Interviewer: The target is ribose-5-phosphate isomerase from unclassified candidate division Zixibacteria: MARRQYHVYVIKLDEGFALTRAAKEANPDMNADKECLYVGYSSKTPEARFEEHTAGRRSKKGFPLYSRKVRKWGLCLLPEMYEDYNPIKSRGEAIKLEKKLTRRFRRQGYTVWSN

The starting nanobody is: QVQLVESGGGLVQPGGSLRLSCAASGSTFILLGSGWYRQAPGKQRELVAHINLIDDTNYADSVKGRFTISRDNAKNTVYLQMNSLKPEDTAVYYCNEKRLRYSSSGRVVSRPETSWGQGTQVTVSS

Here is the predicted structure of the unmutated complex.
């Protein structure tokens, strides 16, 4: 039986995101000299997942398969920030890593969104 | 490489207006967006206005309704129109630009390059 693999990924967000209330509330240590980021995980490749976000894809039941933050603010993947962690062998490990990266980037002054 | 030059700063009375300009030269990269930042003595630099590649704009709450960012692509220049100026607006104002580099294959291959200007002083004082 093939085991499912998971991936973390980081998307650069347009700097206008830093001016939103959501960004300011989630990022008390934001630094204007640092980028705005979205951190996520998926069983799909980062490239396939990014395409789902930007295309606004929906499930066959009509539920969004995208983050509203990425659809509105997403610019490009930043592979250098995540590629060395992939692939990840379990969903639980991917979720833990997503949370660790989010906290680490926030401590470093990045403006980060994560769902 | 891209060089950014700010101009238009100066001394102005409260309630006055200034227009800042940020002229870019030497770019072959794709512009993702431009921003105006300000830094008062002893404070962190803050983003006050941003315009992206499709002219969507965003503003800090402290300047909404008073400041307007705009772009003239023919002149490769970004502007900040500052109206109803207050002493709290006193700062050095910096423009920056974020640009993508493409590889020889035409793919975006690295994080965007950031360019900063040298800054222009704005002083609002009676």
């Amino acid at each position: 039986m093939a085991r499912r693999q998971y991936h973390v990924y980081v998307i650069k967000l347009d700097e206008g995101f830093a001016l939103t209330r959501a960004a300011k509330e989630a990022n008390p240590d934001m630094n204007a000299d640092k980028e705005c980021l979205y951190v996520g995980y998926s069983s799909k490749t980062p490239e396939a997942r990014f395409e789902e976000h930007t295309a606004g894809r929906r499930s066959k039941k009509g539920f969004p398969l995208y983050s509203r933050k990425v659809r509105k603010w997403g610019l490009c993947l930043l592979p250098e920030m995540y590629e060395d962690y992939n692939p990840i062998k379990s969903r639980g490990e991917a979720i833990k890593l997503e949370k660790k990266l989010t906290r680490r980037f926030r401590r470093q002054g990045y403006t980060v969104w994560s769902n | 490489q891209v060089q950014l030059v700010e101009s238009g700063g100066g001394l102005v009375q409260p309630g006055g207006s200034l227009r800042l300009s940020c002229a870019a030269s030497g770019s072959t990269f794709i512009l993702l967006g431009s921003g105006w930042y300000r830094q008062a003595p002893g404070k962190q630099r803050e983003l006050v206005a941003h315009i992206n590649l499709i002219d969507d704009t965003n503003y800090a709450d402290s300047v909404k309704g008073r400041f307007t960012i705009s772009r003239d692509n023919a002149k490769n220049t970004v502007y900040l129109q500052m109206n109803s100026l207050k002493p709290e607006d006193t700062a050095v104002y910096y423009c920056n630009e974020k640009r993508l580099r493409y590889s020889s294959s035409g793919r975006v291959v690295s994080r965007p390059e950031t360019s900063w200007g040298q800054g222009t002083q704005v002083t609002v004082s009676s």

Designer: All structures and binding outcomes here are computed predictions, with no measurements behind them.

Interviewer: Numbering sequentially along each chain, the first candidate has methionine in place of the binder's Tyr59 and histidine in place of its Arg111. What happens?

Designer: Tyr59, in CDR2, grazes target Leu19, while Arg111, in CDR3, forms salt bridges with target Glu35 and Glu80 and rests against Leu78. Computed binding goes down sharply, with no reliable placement on the target. Short, mostly neutral histidine probably cannot sustain those bridges, though either mutation could contribute. The starting design remains the parent.

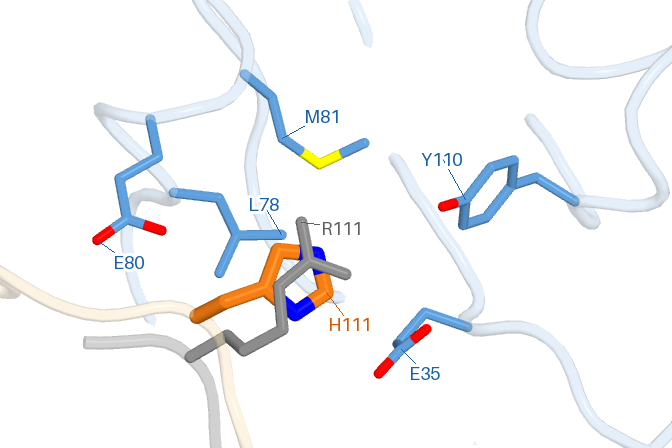
Histidine (orange) in place of binder Arg111 (gray), with target Glu35, Leu78, Glu80, Met81 and Tyr110 (blue). Dashes in these pictures mark polar contacts in a single prediction; a bond that most other predictions lack is treated as absent in the text.

Interviewer: What about threonine in place of Asn52?

Designer: This CDR2 asparagine only brushes target Asp14. The modelled interface deteriorates badly, leaving no dependable pose. So light a contact hardly explains that; perhaps asparagine helps shape the loop.

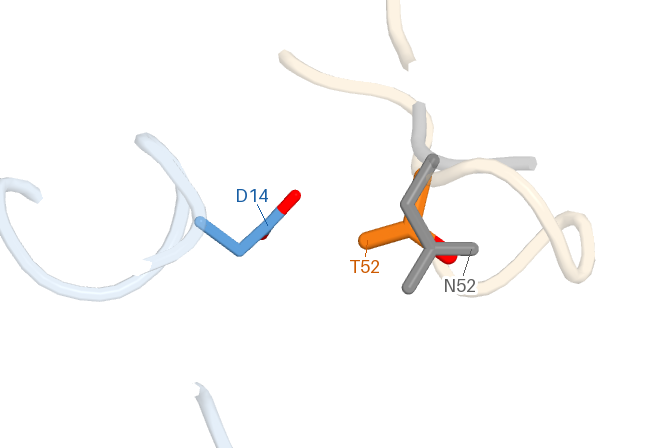
Threonine in place of binder Asn52, with target Asp14.

Interviewer: And arginine in place of Tyr59, with isoleucine in place of Leu100?

Designer: Tyr59 skims target Leu19, and Leu100, in CDR3, has no lasting target contact. This candidate is expected to be a weaker binder than the parent. The arginine still skims Leu19 and the isoleucine gains no partner, so the contacts leave the decline unexplained.

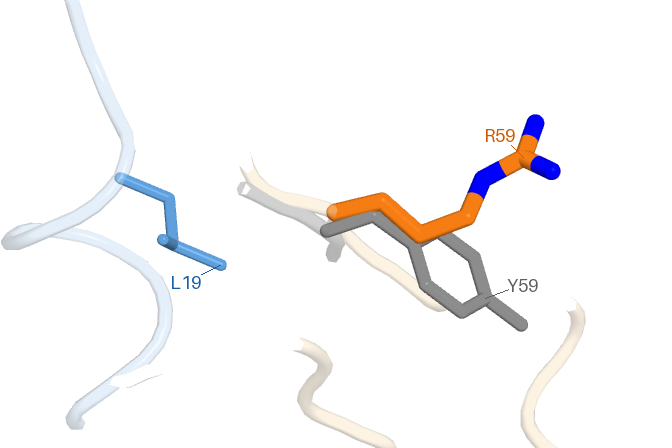
Arginine in place of binder Tyr59, with target Leu19.

Interviewer: How does valine in place of Pro112 fare?

Designer: That CDR3 proline lies against target Lys12. The mutation is predicted to diminish binding greatly, and no convincing complex emerges. Valine is similarly small and nonpolar, so what matters may be proline's backbone constraint, which could position the binder's neighbouring Arg111.

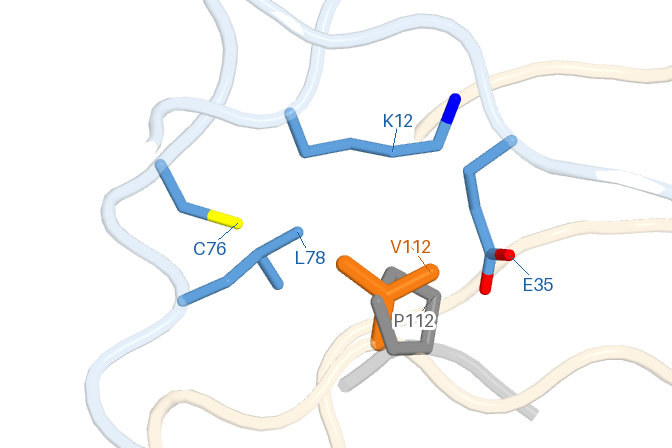
Valine in place of binder Pro112, with target Lys12, Glu35, Cys76 and Leu78.

Interviewer: What of serine in place of Val109 and proline in place of Ser110?

Designer: Neither of these CDR3 residues touches the target consistently in the parent. Computed binding goes down. The new serine finds no partner, and the proline just reaches target Cys76. The pair may distort the loop leading into the binder's Arg111, but their effects cannot be separated.

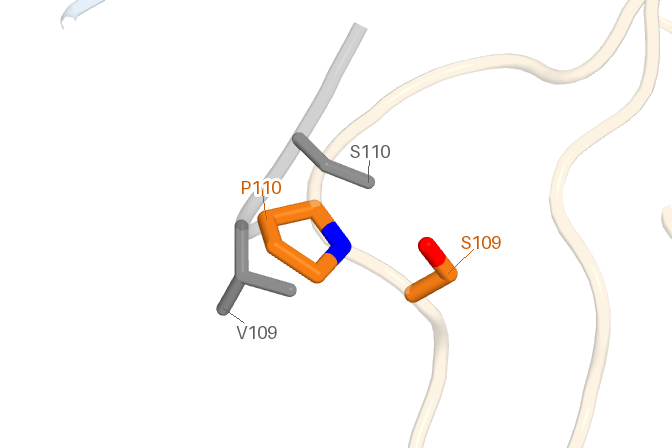
Serine in place of binder Val109 and proline in place of binder Ser110.

Interviewer: Suppose the binder has tyrosine in place of Arg111?

Designer: The arginine pairs with target Glu35 and Glu80 and leans on Leu78. A much weaker binder is expected, with no settled pose. Tyrosine offers a ring for packing but no positive charge, which these glutamates appear to need.

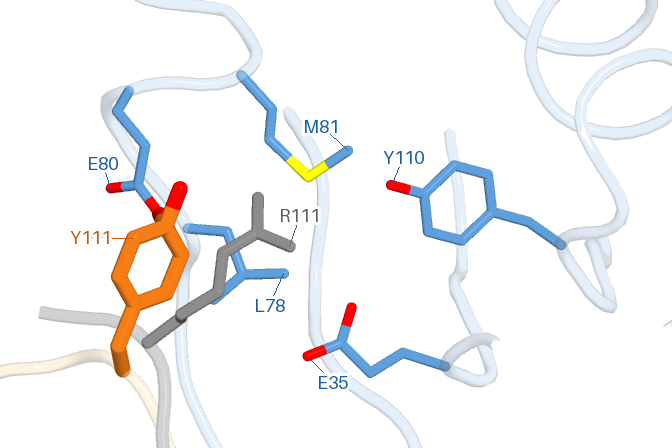
Tyrosine in place of binder Arg111, with target Glu35, Leu78, Glu80, Met81 and Tyr110.

Interviewer: What does arginine in place of Gly33 do?

Designer: Gly33, in CDR1, makes no regular contact with the target. The modelled interface deteriorates severely, and the binder's placement becomes uncertain. No lost contact explains this, but a bulky side chain may not fit where glycine sits.

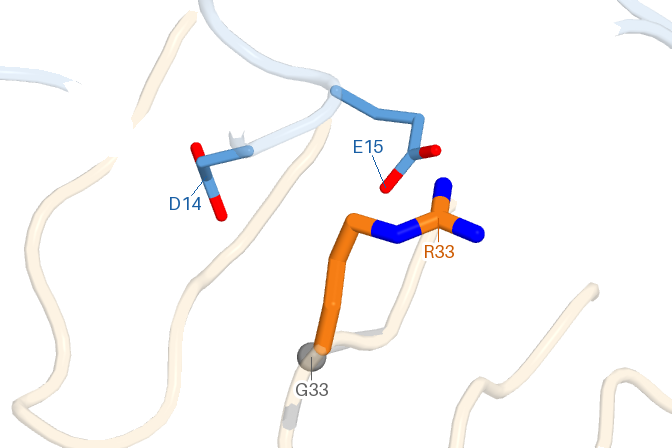
Arginine in place of binder Gly33, with target Asp14 and Glu15.

Interviewer: And glutamate in place of Asn58?

Designer: Asn58, in CDR2, sits against Gly16 and Leu19 on a target helix. Computed binding goes down steeply, without a trustworthy pose. A negative charge is probably costly to bury against that nonpolar patch, since it gives up water and gains no partner.

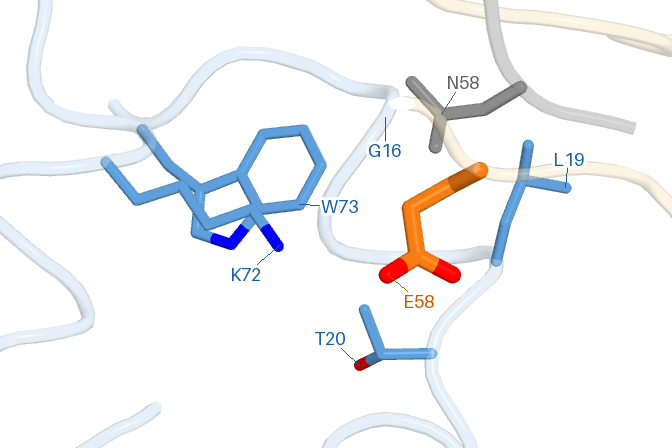
Glutamate in place of binder Asn58, with target Gly16, Leu19, Thr20, Lys72 and Trp73.

Interviewer: How about serine in place of Asn58, together with asparagine in place of Tyr59?

Designer: Asn58 covers target Gly16 and Leu19, and Tyr59 lightly touches the same leucine. The pair is predicted to diminish binding markedly, and no clear binding arrangement remains. Both replacements are smaller and polar, so they may cover the helix poorly, though neither is isolated here.

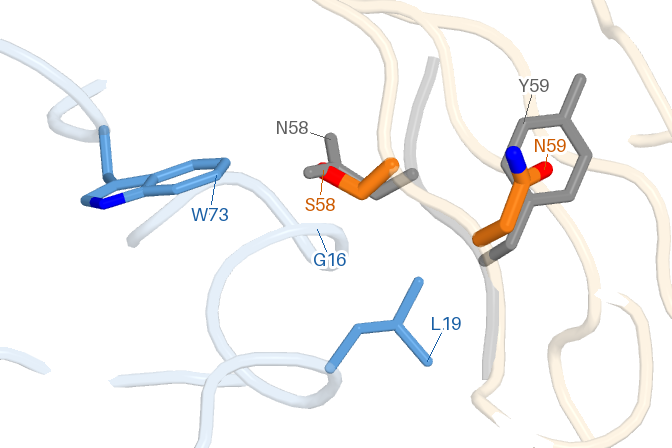
Serine in place of binder Asn58 and asparagine in place of binder Tyr59, with target Gly16, Leu19 and Trp73.

Interviewer: What follows from tyrosine in place of His50 and lysine in place of Pro112?

Designer: His50, in CDR2, hydrogen-bonds to target Asp14 and lies against Glu15 and Gly16; Pro112 meets target Lys12. This candidate is expected to be a weaker binder.

The tyrosine keeps histidine's contacts and also presses against Asp14. The lysine leaves Lys12, forms a salt bridge with target Glu15, hydrogen-bonds to the backbone of target Ala32, and lies along Asp33, Lys34 and Glu35. Its own backbone hydrogen-bonds to that Glu35, and the binder's Trp116 gains packing and a hydrogen bond with target Asp33. These gains do not explain the decline; losing proline's rigidity may outweigh them, but the tyrosine could also be responsible.

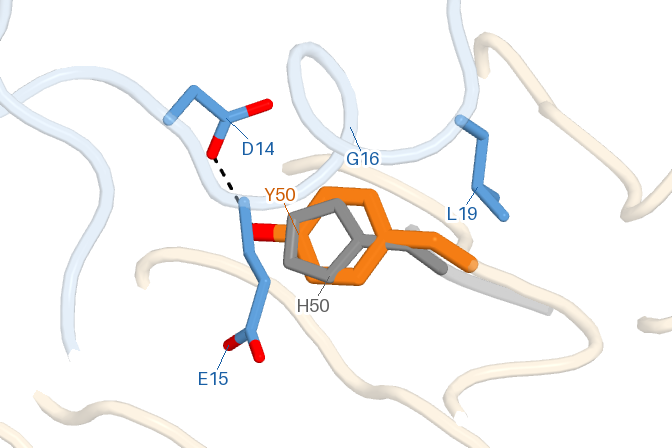
Tyrosine in place of binder His50, with target Asp14, Glu15, Gly16 and Leu19.

Interviewer: What about aspartate in place of Asn52?

Designer: The asparagine makes glancing contact with target Asp14. Computed binding goes far down, with no credible pose. Repulsion between the aspartates is plausible, but neutral threonine also fares badly here, suggesting a need for asparagine's particular shape and hydrogen bonding.

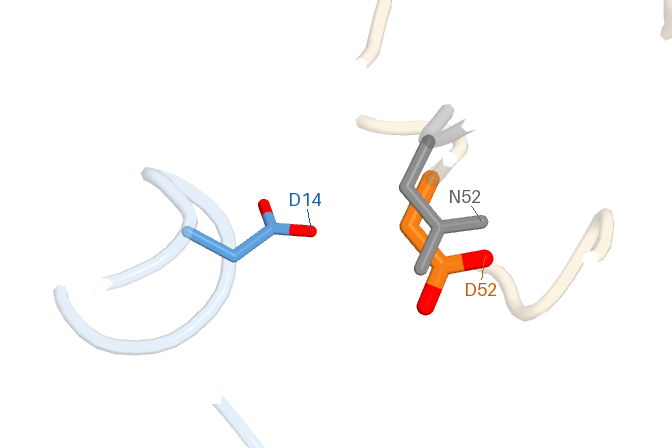
Aspartate in place of binder Asn52, with target Asp14.

Interviewer: And lysine in place of Arg111?

Designer: Arginine bridges target Glu35 and Glu80 while lying on Leu78. The modelled interface deteriorates, although a pose survives. Lysine only grazes those residues. Elsewhere, binder Leu32 settles against target Leu75 and binder Lys98 pairs with target Glu35, while binder Asp61 loses its salt bridge to target Lys24. Charge alone seems insufficient: arginine's longer reach and broad tip probably let it engage both glutamates.

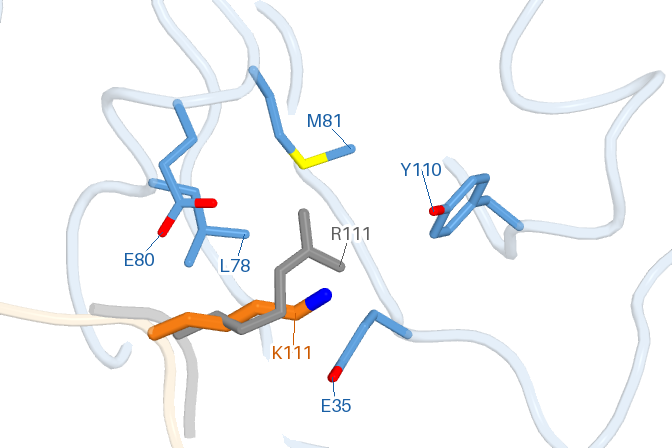
Lysine in place of binder Arg111, with target Glu35, Leu78, Glu80, Met81 and Tyr110.

Interviewer: How does isoleucine in place of Arg111 compare with the parent?

Designer: The same contacts with target Glu35, Glu80 and Leu78 are at stake. The mutation is predicted to diminish binding drastically, leaving the binder without a definite position. Isoleucine might suit the leucine, but it cannot form salt bridges, which is the likely problem.

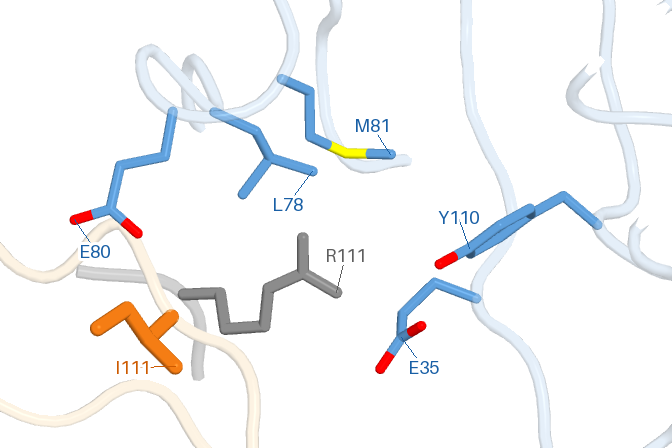
Isoleucine in place of binder Arg111, with target Glu35, Leu78, Glu80, Met81 and Tyr110.

Interviewer: What happens with arginine in place of Leu32 and valine in place of Leu100?

Designer: Leu32, in CDR1, brushes target Leu75, while Leu100 has no persistent partner. A far weaker binder is expected, and it cannot be placed reliably. A charge beside the target's leucine may be unfavorable, although the valine could contribute by altering CDR3.

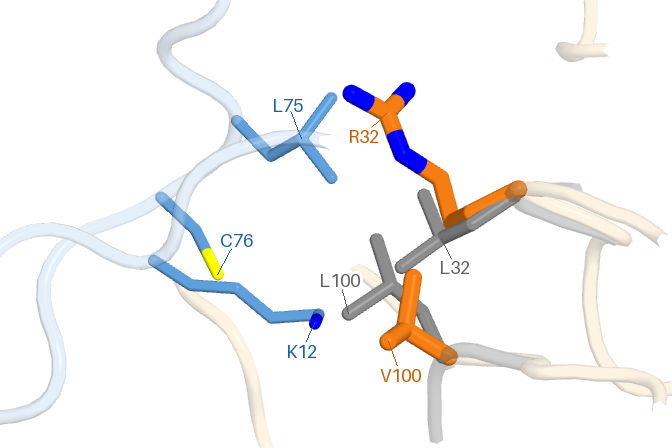
Arginine in place of binder Leu32 and valine in place of binder Leu100, with target Lys12, Leu75 and Cys76.

Interviewer: And tyrosine in place of Asn58?

Designer: The asparagine rests on target Gly16 and Leu19. Computed binding goes up, and this candidate becomes the parent. Tyrosine keeps both contacts and also reaches target Trp73. Glycine leaves room on the helix surface, and a large aromatic ring probably fills it while covering the nearby leucine and tryptophan.

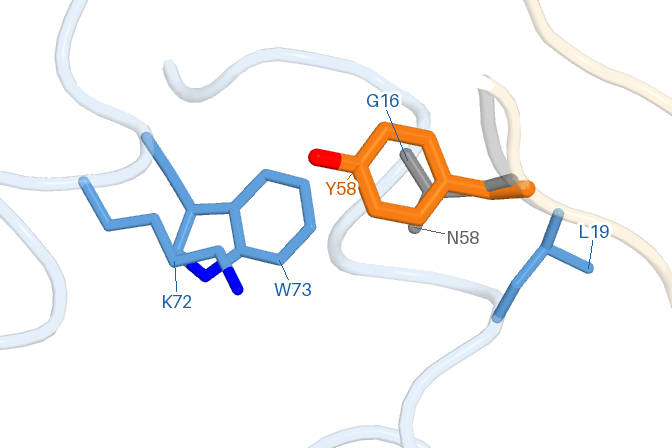
Tyrosine in place of binder Asn58, with target Gly16, Leu19, Lys72 and Trp73.

Interviewer: What of asparagine in place of Ile54 and glutamate in place of Asp56?

Designer: Both are CDR2 residues without sustained target contact. Together the mutations are predicted to boost binding, so they join Tyr58 in the new parent. Neither new residue engages the target steadily, so contacts do not account for the gain. An effect on loop shape or solvation is possible, from either mutation or both.

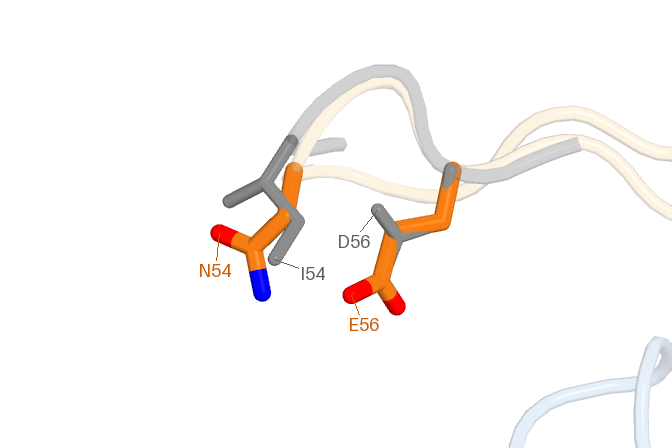
Asparagine in place of binder Ile54 and glutamate in place of binder Asp56.

Interviewer: How about methionine in place of Leu53 and arginine in place of Lys98?

Designer: Leu53, in CDR2, just reaches target Leu75; Lys98, in CDR3, lies against target Lys12 and Glu15. Computed binding is essentially unchanged, and the parent stays. Methionine loses that light contact. Arginine keeps the packing with Glu15 and adds a salt bridge to it, but brings its positive charge near Lys12, so attraction and repulsion may cancel.

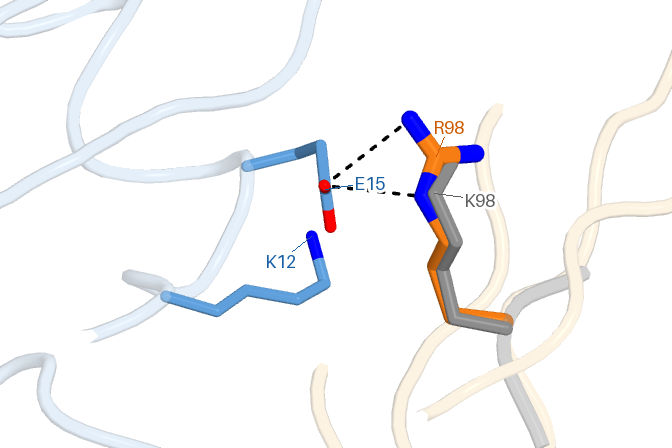
Arginine in place of binder Lys98, with target Lys12 and Glu15.

Interviewer: Which design comes out best overall?

Designer: The one with tyrosine in place of Asn58, asparagine in place of Ile54 and glutamate in place of Asp56. It is expected to be a much stronger binder than the starting nanobody, and its interface is modelled with confidence.

Its sequence is: QVQLVESGGGLVQPGGSLRLSCAASGSTFILLGSGWYRQAPGKQRELVAHINLNDETYYADSVKGRFTISRDNAKNTVYLQMNSLKPEDTAVYYCNEKRLRYSSSGRVVSRPETSWGQGTQVTVSS

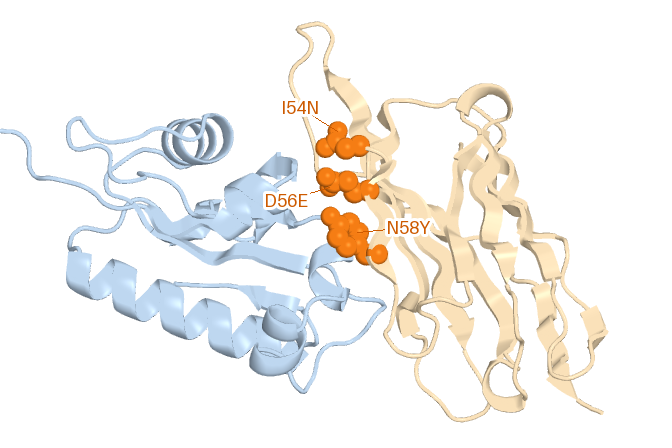
The final complex, with the target pale blue, the binder pale orange and side chains that differ from the start as orange spheres.

Interviewer: What does this target want from a binder?

Designer: The predictions favor arginine at binder position 111, spanning target Glu35 and Glu80, with proline at 112 against target Lys12 and Cys76. At binder position 58 they favor tyrosine, whose ring covers target Gly16, Leu19 and Trp73. They also favor keeping the binder's Asn52 and Gly33, despite their sparse contacts, and adopting Asn54 and Glu56 as a pair.

In the preferred model, binder His50 hydrogen-bonds to target Asp14, binder Leu32 meets target Leu75, and binder Lys98 lies against target Lys12 and Glu15. The framework contributes too, though no candidate varies it: Arg45 and Asp61 pair with target Asp33 and Lys24 respectively, Tyr37 rests on target Ala32, and Leu47 on target Glu15 and Leu19.

The predictions argue against replacing the binder's Arg111, even with lysine, against acidic residues at its positions 52 and 58, and against a bulky charged residue at 33. They also discourage giving up its Pro112, even in a candidate that makes more contacts.